The target was the glyoxalase-like domain protein from Methyloligella.

Target sequence: MVKHTLPPGTPVLQPYLVVSDPDRLINFIRTVFGGTEAMRIHRPDGTVMHAEVRIGNSGVMVGGATEQDPARHTMLHVYVADLEGTFATAYAHGAEQIAPPMEAGDGDRRGGFKDPFGNEWWVAARIETLKAVEIEKRLREKAPASS

Starting binder sequence: GAIEILKEIKEKIENGEELIPNAQKAFQGLDEDDLTEEEKRIYKRLLRYFYILYRKNPKGVKSFEDLDEESKEAVREFLKELKKLIKVLERK

Folding the sequences together gives this model.
């Protein structure tokens, strides 16, 4: 713990997403992942400089791109309760599918999409909790046998 | 408004002009925060049917007859739920 404690519920680690239209990304996270805006700071010209959006027990930071701090692409993994519903909402908000929801072989169902800014969101729902050794065992058993 | 956009989408599907609407455009007039719980449930079902159509037909399709049976059922259910949503919104 640091000497000056963070407010309760503040994530210790937050990905920082820098995009050309932070309002649109914030809305995407709100609608697709049920995110809640924790704070927002504007530049003097009224554009969003910085925002924080909570997703469950975690969160992300969102920044508006500038010439000195250009937009970037980020890859994120998110667990959700309703995988197909998340994809349906994401598609309605401009996402492009990378991989459809399917069993991943590690006890999760998982799929991936890009948001309108090119960030990759890999999204999963846990269906069976497996230890690493069991996952590795199943991978070995599915490997093609040579005769 | 939102109702007018939804009615346009309904007519295009019924006329065969656009069987798989652009989801972002179709719902651009709806603010989910302003919907009642009933309206949200209908809206969420529409999103799921729309995703099924998109997932199975990413390049689109020329006619209803070219759809597989799961997609045909998705179109029928989409229209049913779309009509229901329009009616609920009009009562406000």
């Amino acid at each position: 713990m640091v000497k000056h404690t963070l407010p309760p519920g503040t994530p210790v680690l937050q990905p920082y997403l820098v995009v050309s239209d932070p309002d649109r990304l914030i809305n995407f996270i709100r609608t697709v992942f049920g995110g809640t805006e924790a704070m927002r700071i504007h530049r003097p010209d009224g554009t969003v400089m910085h925002a924080e959006v909570r997703i469950g027990n975690s969160g992300v930071m969102v920044g508006g791109a500038t010439e000195q701090d250009p937009a970037r692409h980020t890859m994120l993994h998110v667990y959700v309760a309703d995988l197909e519903g998340t994809f349906a909402t994401a598609y309605a908000h401009g996402a492009e599918q990378i991989a459809p929801p399917m069993e991943a072989g590690d006890g999760d169902r998982r799929g991936g999409f890009k948001d309108p800014f090119g960030n990759e969101w890999w999204v999963a729902a846990r269906i069976e909790t497996l230890k690493a050794v069991e996952i590795e065992k199943r991978l070995r058993e599915k490997a093609p046998a040579s005769s | 408004g939102a109702i007018e956009i939804l009615k346009e989408i309904k007519e295009k599907i019924e006329n065969g002009e656009e069987l798989i609407p652009n989801a972002q455009k179709a719902f651009q007039g709806l603010d989910e925060d302003d919907l009642t719980e009933e309206e949200k449930r209908i809206y969420k079902r529409l999103l799921r049917y729309f995703y099924i159509l998109y997932r199975k037909n990413p390049k689109g399709v020329k006619s209803f007859e070219d759809l597989d049976e799961e997609s045909k059922e998705a179109v029928r259910e989409f229209l049913k739920e779309l009509k229901k949503l329009i009616k609920v919104l009009e009562r406000k």

All structures and effects described here are computational: a prediction, not an assay, decided how each design fared.

The first step made two substitutions in the binder's second helix, A23->L and E32->I. The starting design could not be placed reliably on the target, so neither old residue had known contacts. Predicted binding was weaker, and the starting design remained the parent. The variant had no dependable pose either, leaving no structural explanation.

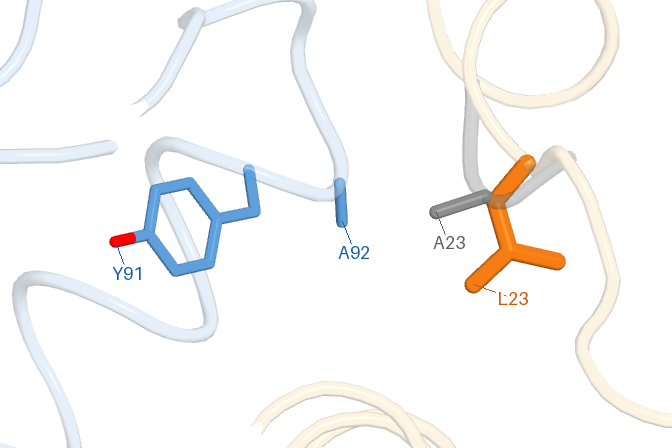
A23->L near target Y91 and A92, with the old side chain in gray, the new one in orange and target residues in blue. Dashes in these pictures mark polar contacts in a single prediction; a bond that most other predictions lack is treated as absent in the text.

Step 2 combined A23->Y with Y43->H in the third helix, again with no known contacts for the old residues. The pair was predicted to be harmful and was dropped. The binder's position stayed uncertain, and the loss could not be assigned to either substitution.

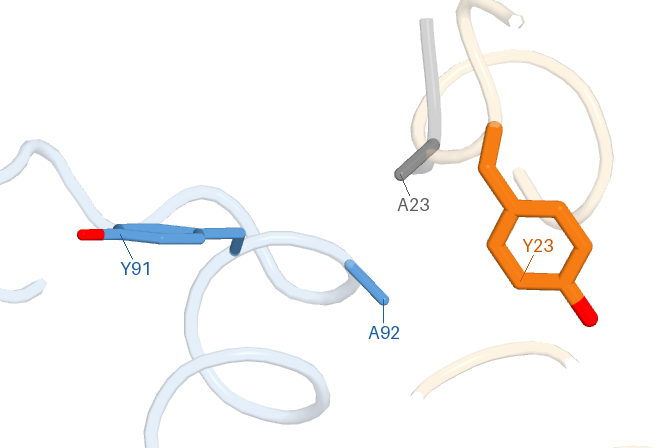
A23->Y, shown with target Y91 and A92.

Step 3 tested G29->V alone, at a second-helix glycine whose contacts were likewise unknown. This design was predicted to bind better and became the parent. The binder now took a defined position, although V29 made no consistent contact with the target. The effect was probably indirect: glycine leaves the backbone unusually flexible, and replacing it may have steadied the helix.

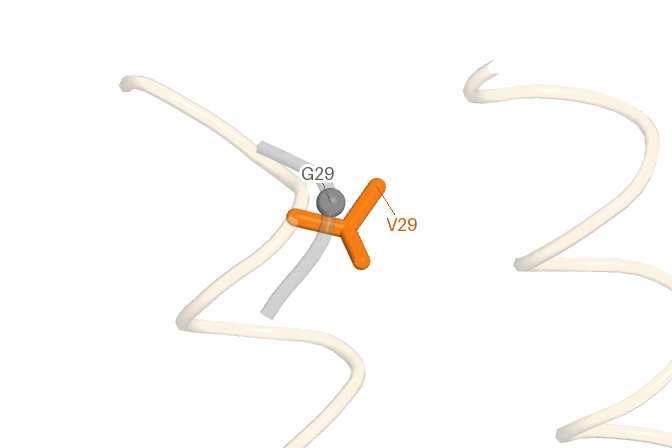
G29->V, with no target residue close enough to be drawn.

Step 4 paired Q24->R with P58->N. In the parent, Q24 of the second helix hydrogen-bonded to the backbone of target Y91 and packed against target A92, while P58, in the loop after the third helix, rested on target Q97. Predicted binding was much weaker, and the parent was kept. The variant could no longer be placed with confidence. Since two contacting residues had changed together, this step could not show which was responsible.

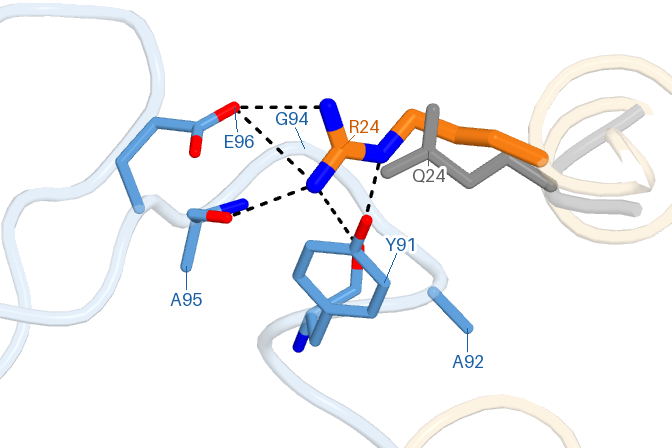
Q24->R, shown with target Y91, A92, G94, A95 and E96.

In step 5, Q24->R was combined with V29->I. Q24 touched target Y91 and A92 as before, and V29 had no lasting target contact. Predicted binding was stronger, and both substitutions were carried forward. R24 kept the glutamine's contacts, added a hydrogen bond to the backbone of target A95 and packed against target G94, while I29 stayed off the interface. Arginine is long and carries several hydrogen-bond donors, which plausibly suits the exposed backbone carbonyls where a target helix ends in a loop. A contribution from I29 could not be excluded.

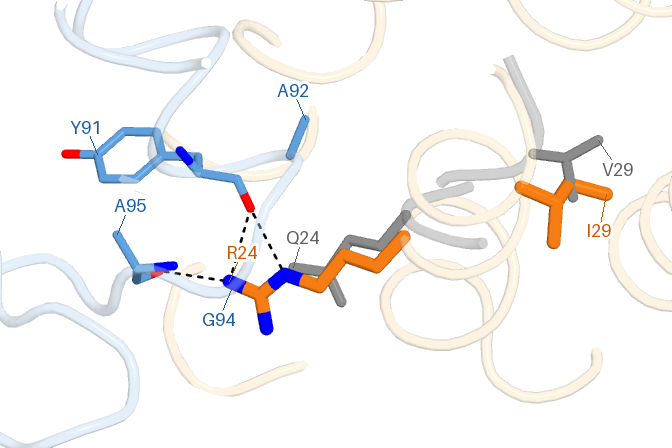
Q24->R and V29->I, shown with target Y91, A92, G94 and A95.

Step 6 made P58->N on its own, replacing the proline that lay against target Q97. The variant was predicted to bind much worse and was discarded. N58 had no stable target contact, and the interface shifted. Binder R24 gained packing on target Y91 and a salt bridge to target E96, and binder L47 met target T89, but binder Y51 lost target E84. In this parent, the proline may have helped set the binder's position. The new contacts, salt bridge included, did not compensate.

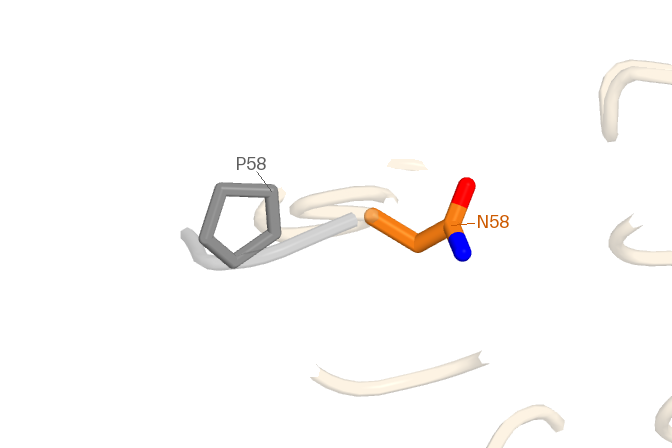
P58->N, with the old binder laid onto the new pose and no target residue near enough to be drawn.

Step 7 introduced R24->Y and R55->K. Binder R24 hydrogen-bonded to the backbone of target Y91 and A95, and R55, in the third helix, only grazed target Q97 and P100. Predicted binding was far weaker, so the parent stood. No reliable pose remained. A rigid tyrosine with one hydroxyl would struggle to reproduce arginine's hydrogen bonds, making it the likelier cause, though the milder R55->K was not tested separately.

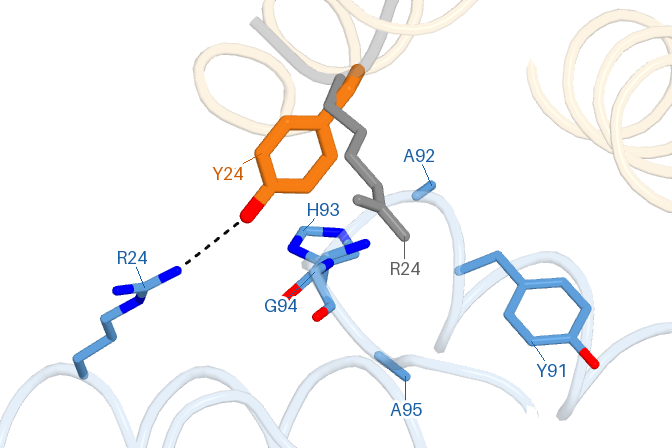
R24->Y in the binder, shown with target Y91, A92, H93, G94 and A95 and the target's own R24.

Step 8 brought together R24->M, F50->I and R55->Y. Besides the R24 hydrogen bonds and the light R55 contact, this involved F50 of the third helix, which packed on target Y91 and A92. The set was predicted to be very harmful and was not kept. The model no longer settled on a pose. Methionine cannot donate side-chain hydrogen bonds and isoleucine lacks a broad aromatic face, so either change could have undermined the interface.

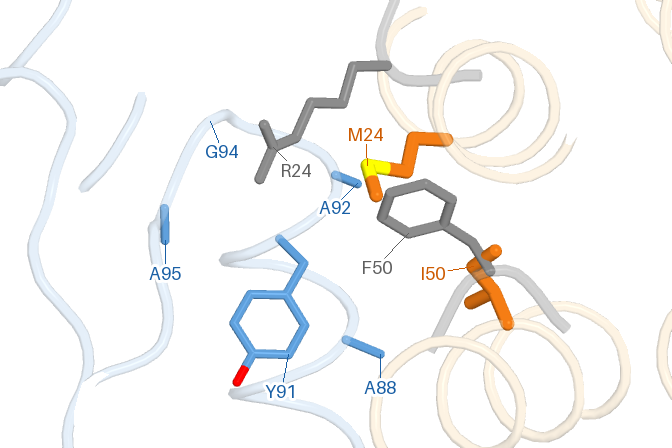
R24->M and F50->I, shown with target A88, Y91, A92, G94 and A95.

The substitutions in step 9 were F27->M, Y43->H and F50->W. Binder F27 lay against target A92, Y43 brushed target H93, and F50 covered target Y91 and A92. This design was predicted to bind much worse, with no trustworthy placement, and the parent was retained. Both phenylalanines around target A92 had been replaced, one by a flexible chain and the other by a larger ring. The fit there may depend on shape as well as hydrophobicity, although no substitution was isolated.

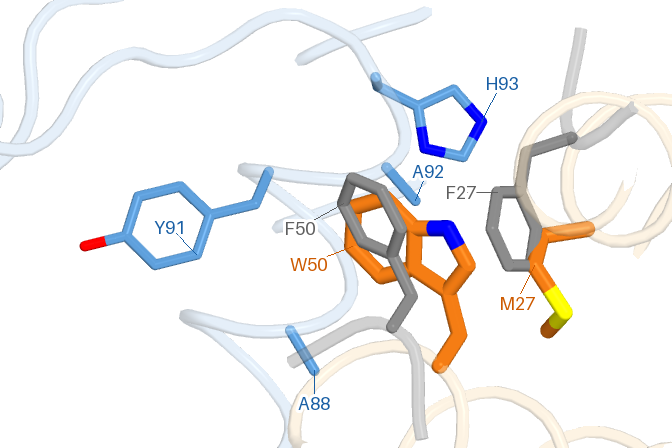
F50->W and F27->M, shown with target A88, Y91, A92 and H93.

Step 10 made N22->S in the second helix and E73->K in the fourth, where neither old residue touched the target consistently. The pair was predicted to be helpful and entered the parent. S22 and K73 also stayed clear of the target, so the contacts did not explain the gain. An effect on the binder's own fold or net charge was possible.

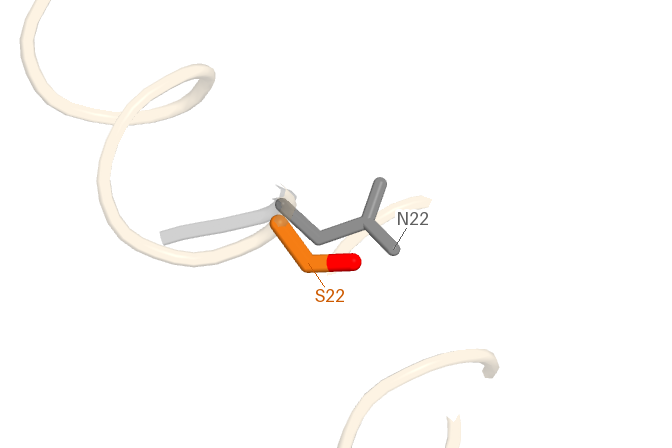
N22->S, with no target residue within drawing range.

Step 11 changed three binder residues that had no persistent target contact: N15->K, L53->M and R91->K, in the first, third and fourth helices. Predicted binding was weaker, and all three were dropped. The new side chains did not engage the target, but binder P58 lost its packing on target Q97. This suggested a small indirect shift at the edge of the interface, which could not be traced to one substitution.

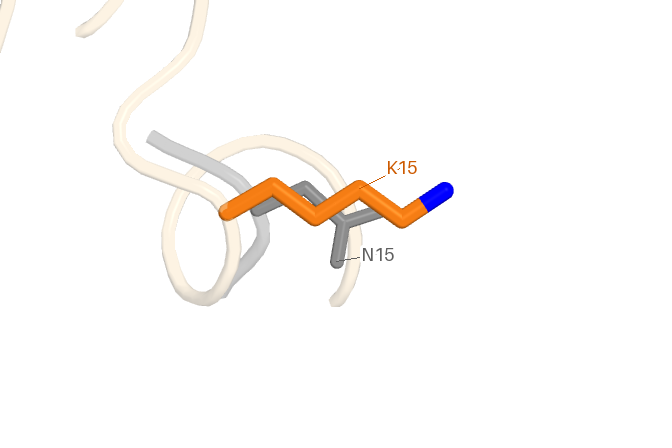
N15->K, with no target residue close enough to appear.

Step 12 combined F50->D with Y51->F. F50 packed on target Y91 and A92, and Y51 lay across target E84, F87, A88 and Y91. The variant was predicted to bind far worse and was set aside. Its position on the target became uncertain. Burying a charged aspartate against a largely nonpolar patch is costly and seemed the likelier cause, but loss of the Y51 hydroxyl may also have mattered.

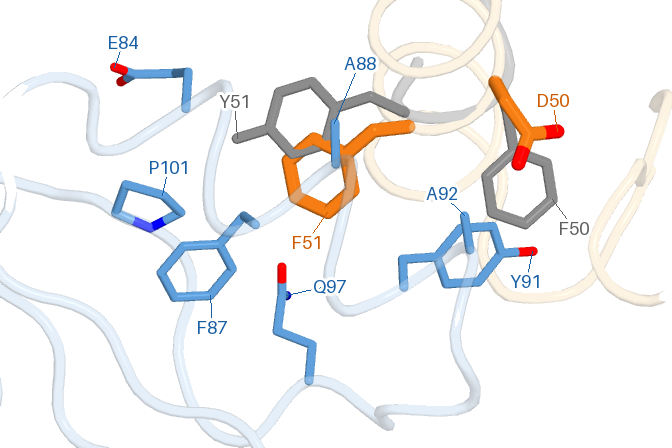
Y51->F and F50->D, shown with target E84, F87, A88, Y91, A92, Q97 and P101.

Step 13 comprised R24->Q, L47->V and Y54->R. Binder R24 bound the target backbone at Y91 and A95, L47 packed on target A88, and Y54 packed on target Y91 while hydrogen-bonding to the backbone of target Q97. Predicted binding was much weaker, the pose was lost, and the parent was unchanged. Glutamine at position 24 had supported a pose earlier, so the reversion alone was an unlikely explanation. The shorter valine and the loss of the Y54 ring may both have thinned the packing on the target helix.

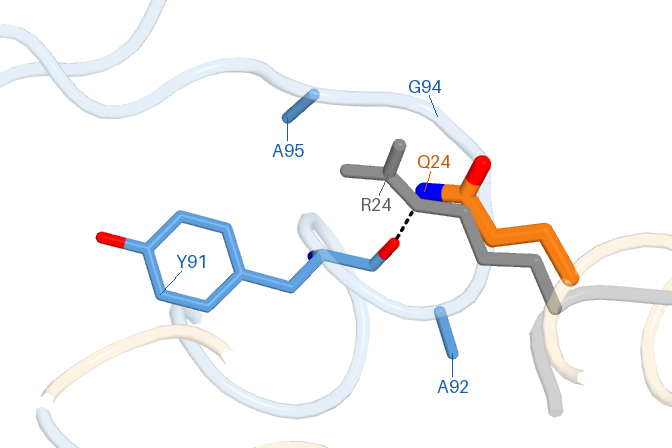
R24->Q, shown with target Y91, A92, G94 and A95.

Step 14 tested A23->M alone, at an alanine with no regular target contact. The substitution was predicted to be harmless but no help, and it was not adopted. M23 did not engage the target either. Although adjacent to binder R24, this position apparently offered no extra packing for a longer side chain.

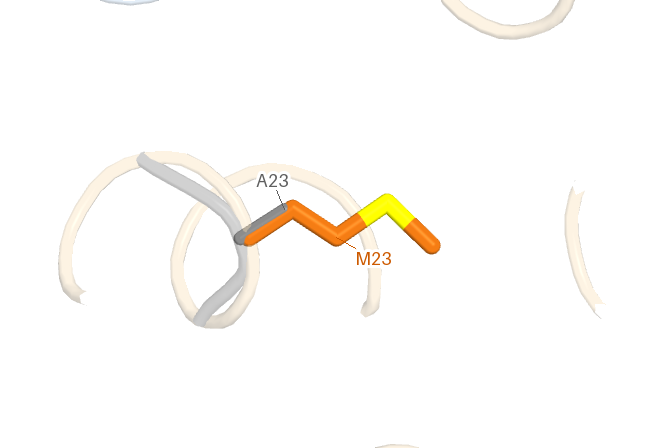
A23->M, with no target residue near enough to be shown.

Step 15 joined D33->Q, L53->F and P58->N. Loop residue D33 and third-helix L53 had no steady contacts, while P58 packed on target Q97. The design was predicted to bind better and became the parent. Q33 and F53 stayed off the target, and N58 only skimmed Q97. Elsewhere, binder D31 gained a hydrogen bond and packing with target H93, and binder Y54 now hydrogen-bonded to the backbone of target A95. A subtle repositioning may have produced these contacts and the gain. P58->N had been strongly harmful in the step 6 prediction, so its effect appeared to depend on the surrounding sequence.

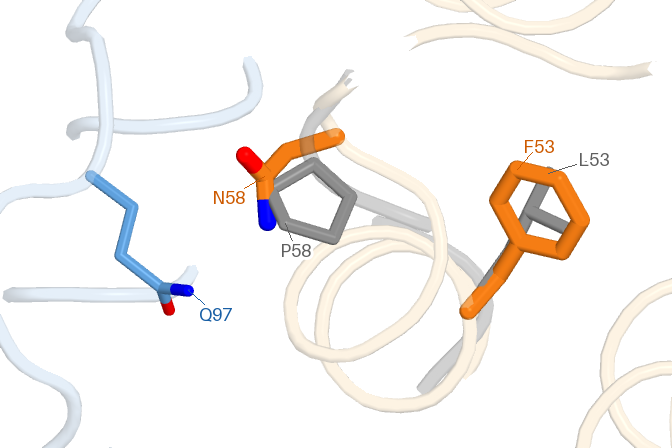
P58->N and L53->F, shown with target Q97.

Step 16 paired D31->I with Y54->R. D31, in the second helix, hydrogen-bonded to and packed on target H93, and Y54 engaged target Y91 and the A95 backbone. The pair was predicted to be severely harmful and was rejected. No dependable pose was found. Isoleucine cannot accept a side-chain hydrogen bond from histidine, and arginine may pack less well than tyrosine against target Y91, but the two effects could not be separated.

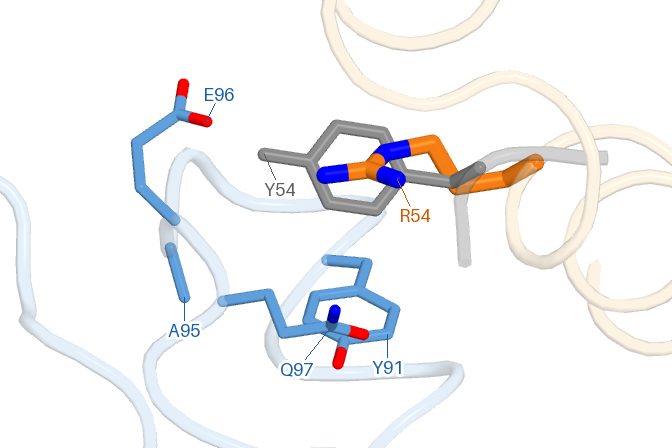
Y54->R, shown with target Y91, A95, E96 and Q97.

Step 17 made F27->V and Y54->L, replacing the ring on target A92 and the tyrosine that touched target Y91 and A95. Predicted binding was far weaker, and the parent was kept. The variant had no well-defined placement. Both new residues were hydrophobic but smaller, and leucine has no hydroxyl, so reach and hydrogen bonding may both have been lost.

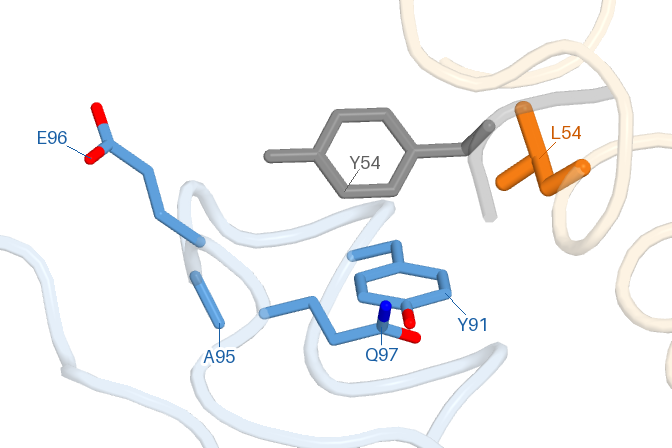
Y54->L, shown with target Y91, A95, E96 and Q97.

The best design overall was that of step 15. It differed from the start by N22->S, Q24->R, G29->I, D33->Q, L53->F, P58->N and E73->K, and was predicted to bind far better, with a confidently modelled interface.

Final binder sequence: GAIEILKEIKEKIENGEELIPSARKAFQILDEQDLTEEEKRIYKRLLRYFYIFYRKNNKGVKSFEDLDEESKKAVREFLKELKKLIKVLERK

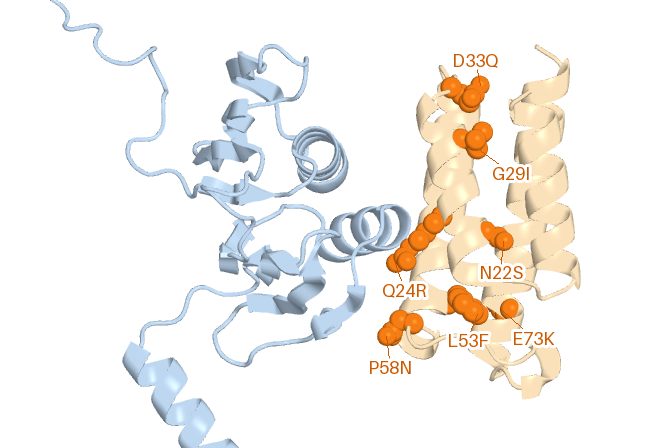
The whole final complex, with the target in pale blue, the binder in pale orange and side chains that differ from the start as orange spheres.

On this target, the predictions favored a binder that laid two helices against the helical stretch from E84 to H93 and the loop and strand that followed. Aromatic and other nonpolar side chains of the binder carried the packing: F27 on target A92, L47 on A88, F50 on Y91 and A92, Y51 across E84, F87, A88 and Y91, and Y54 on Y91. Polar contacts bordered this patch. Binder R24, a long hydrogen-bond donor, reached the target backbone at Y91 and A95, Y54 also bonded to the A95 backbone, D31 paired with target H93, and the backbone of R55 bonded to target Q97.

The predictions argued against shrinking or enlarging the packing residues, placing a charge at binder position 50, or removing the hydrogen-bonding groups at positions 24, 31 and 54. Those changes were always made in combination, so the evidence supported the set of contacts more firmly than any one member. Away from the main contacts, the predictions favored valine or isoleucine over glycine at binder position 29, while the best choice at position 58 depended on the rest of the sequence.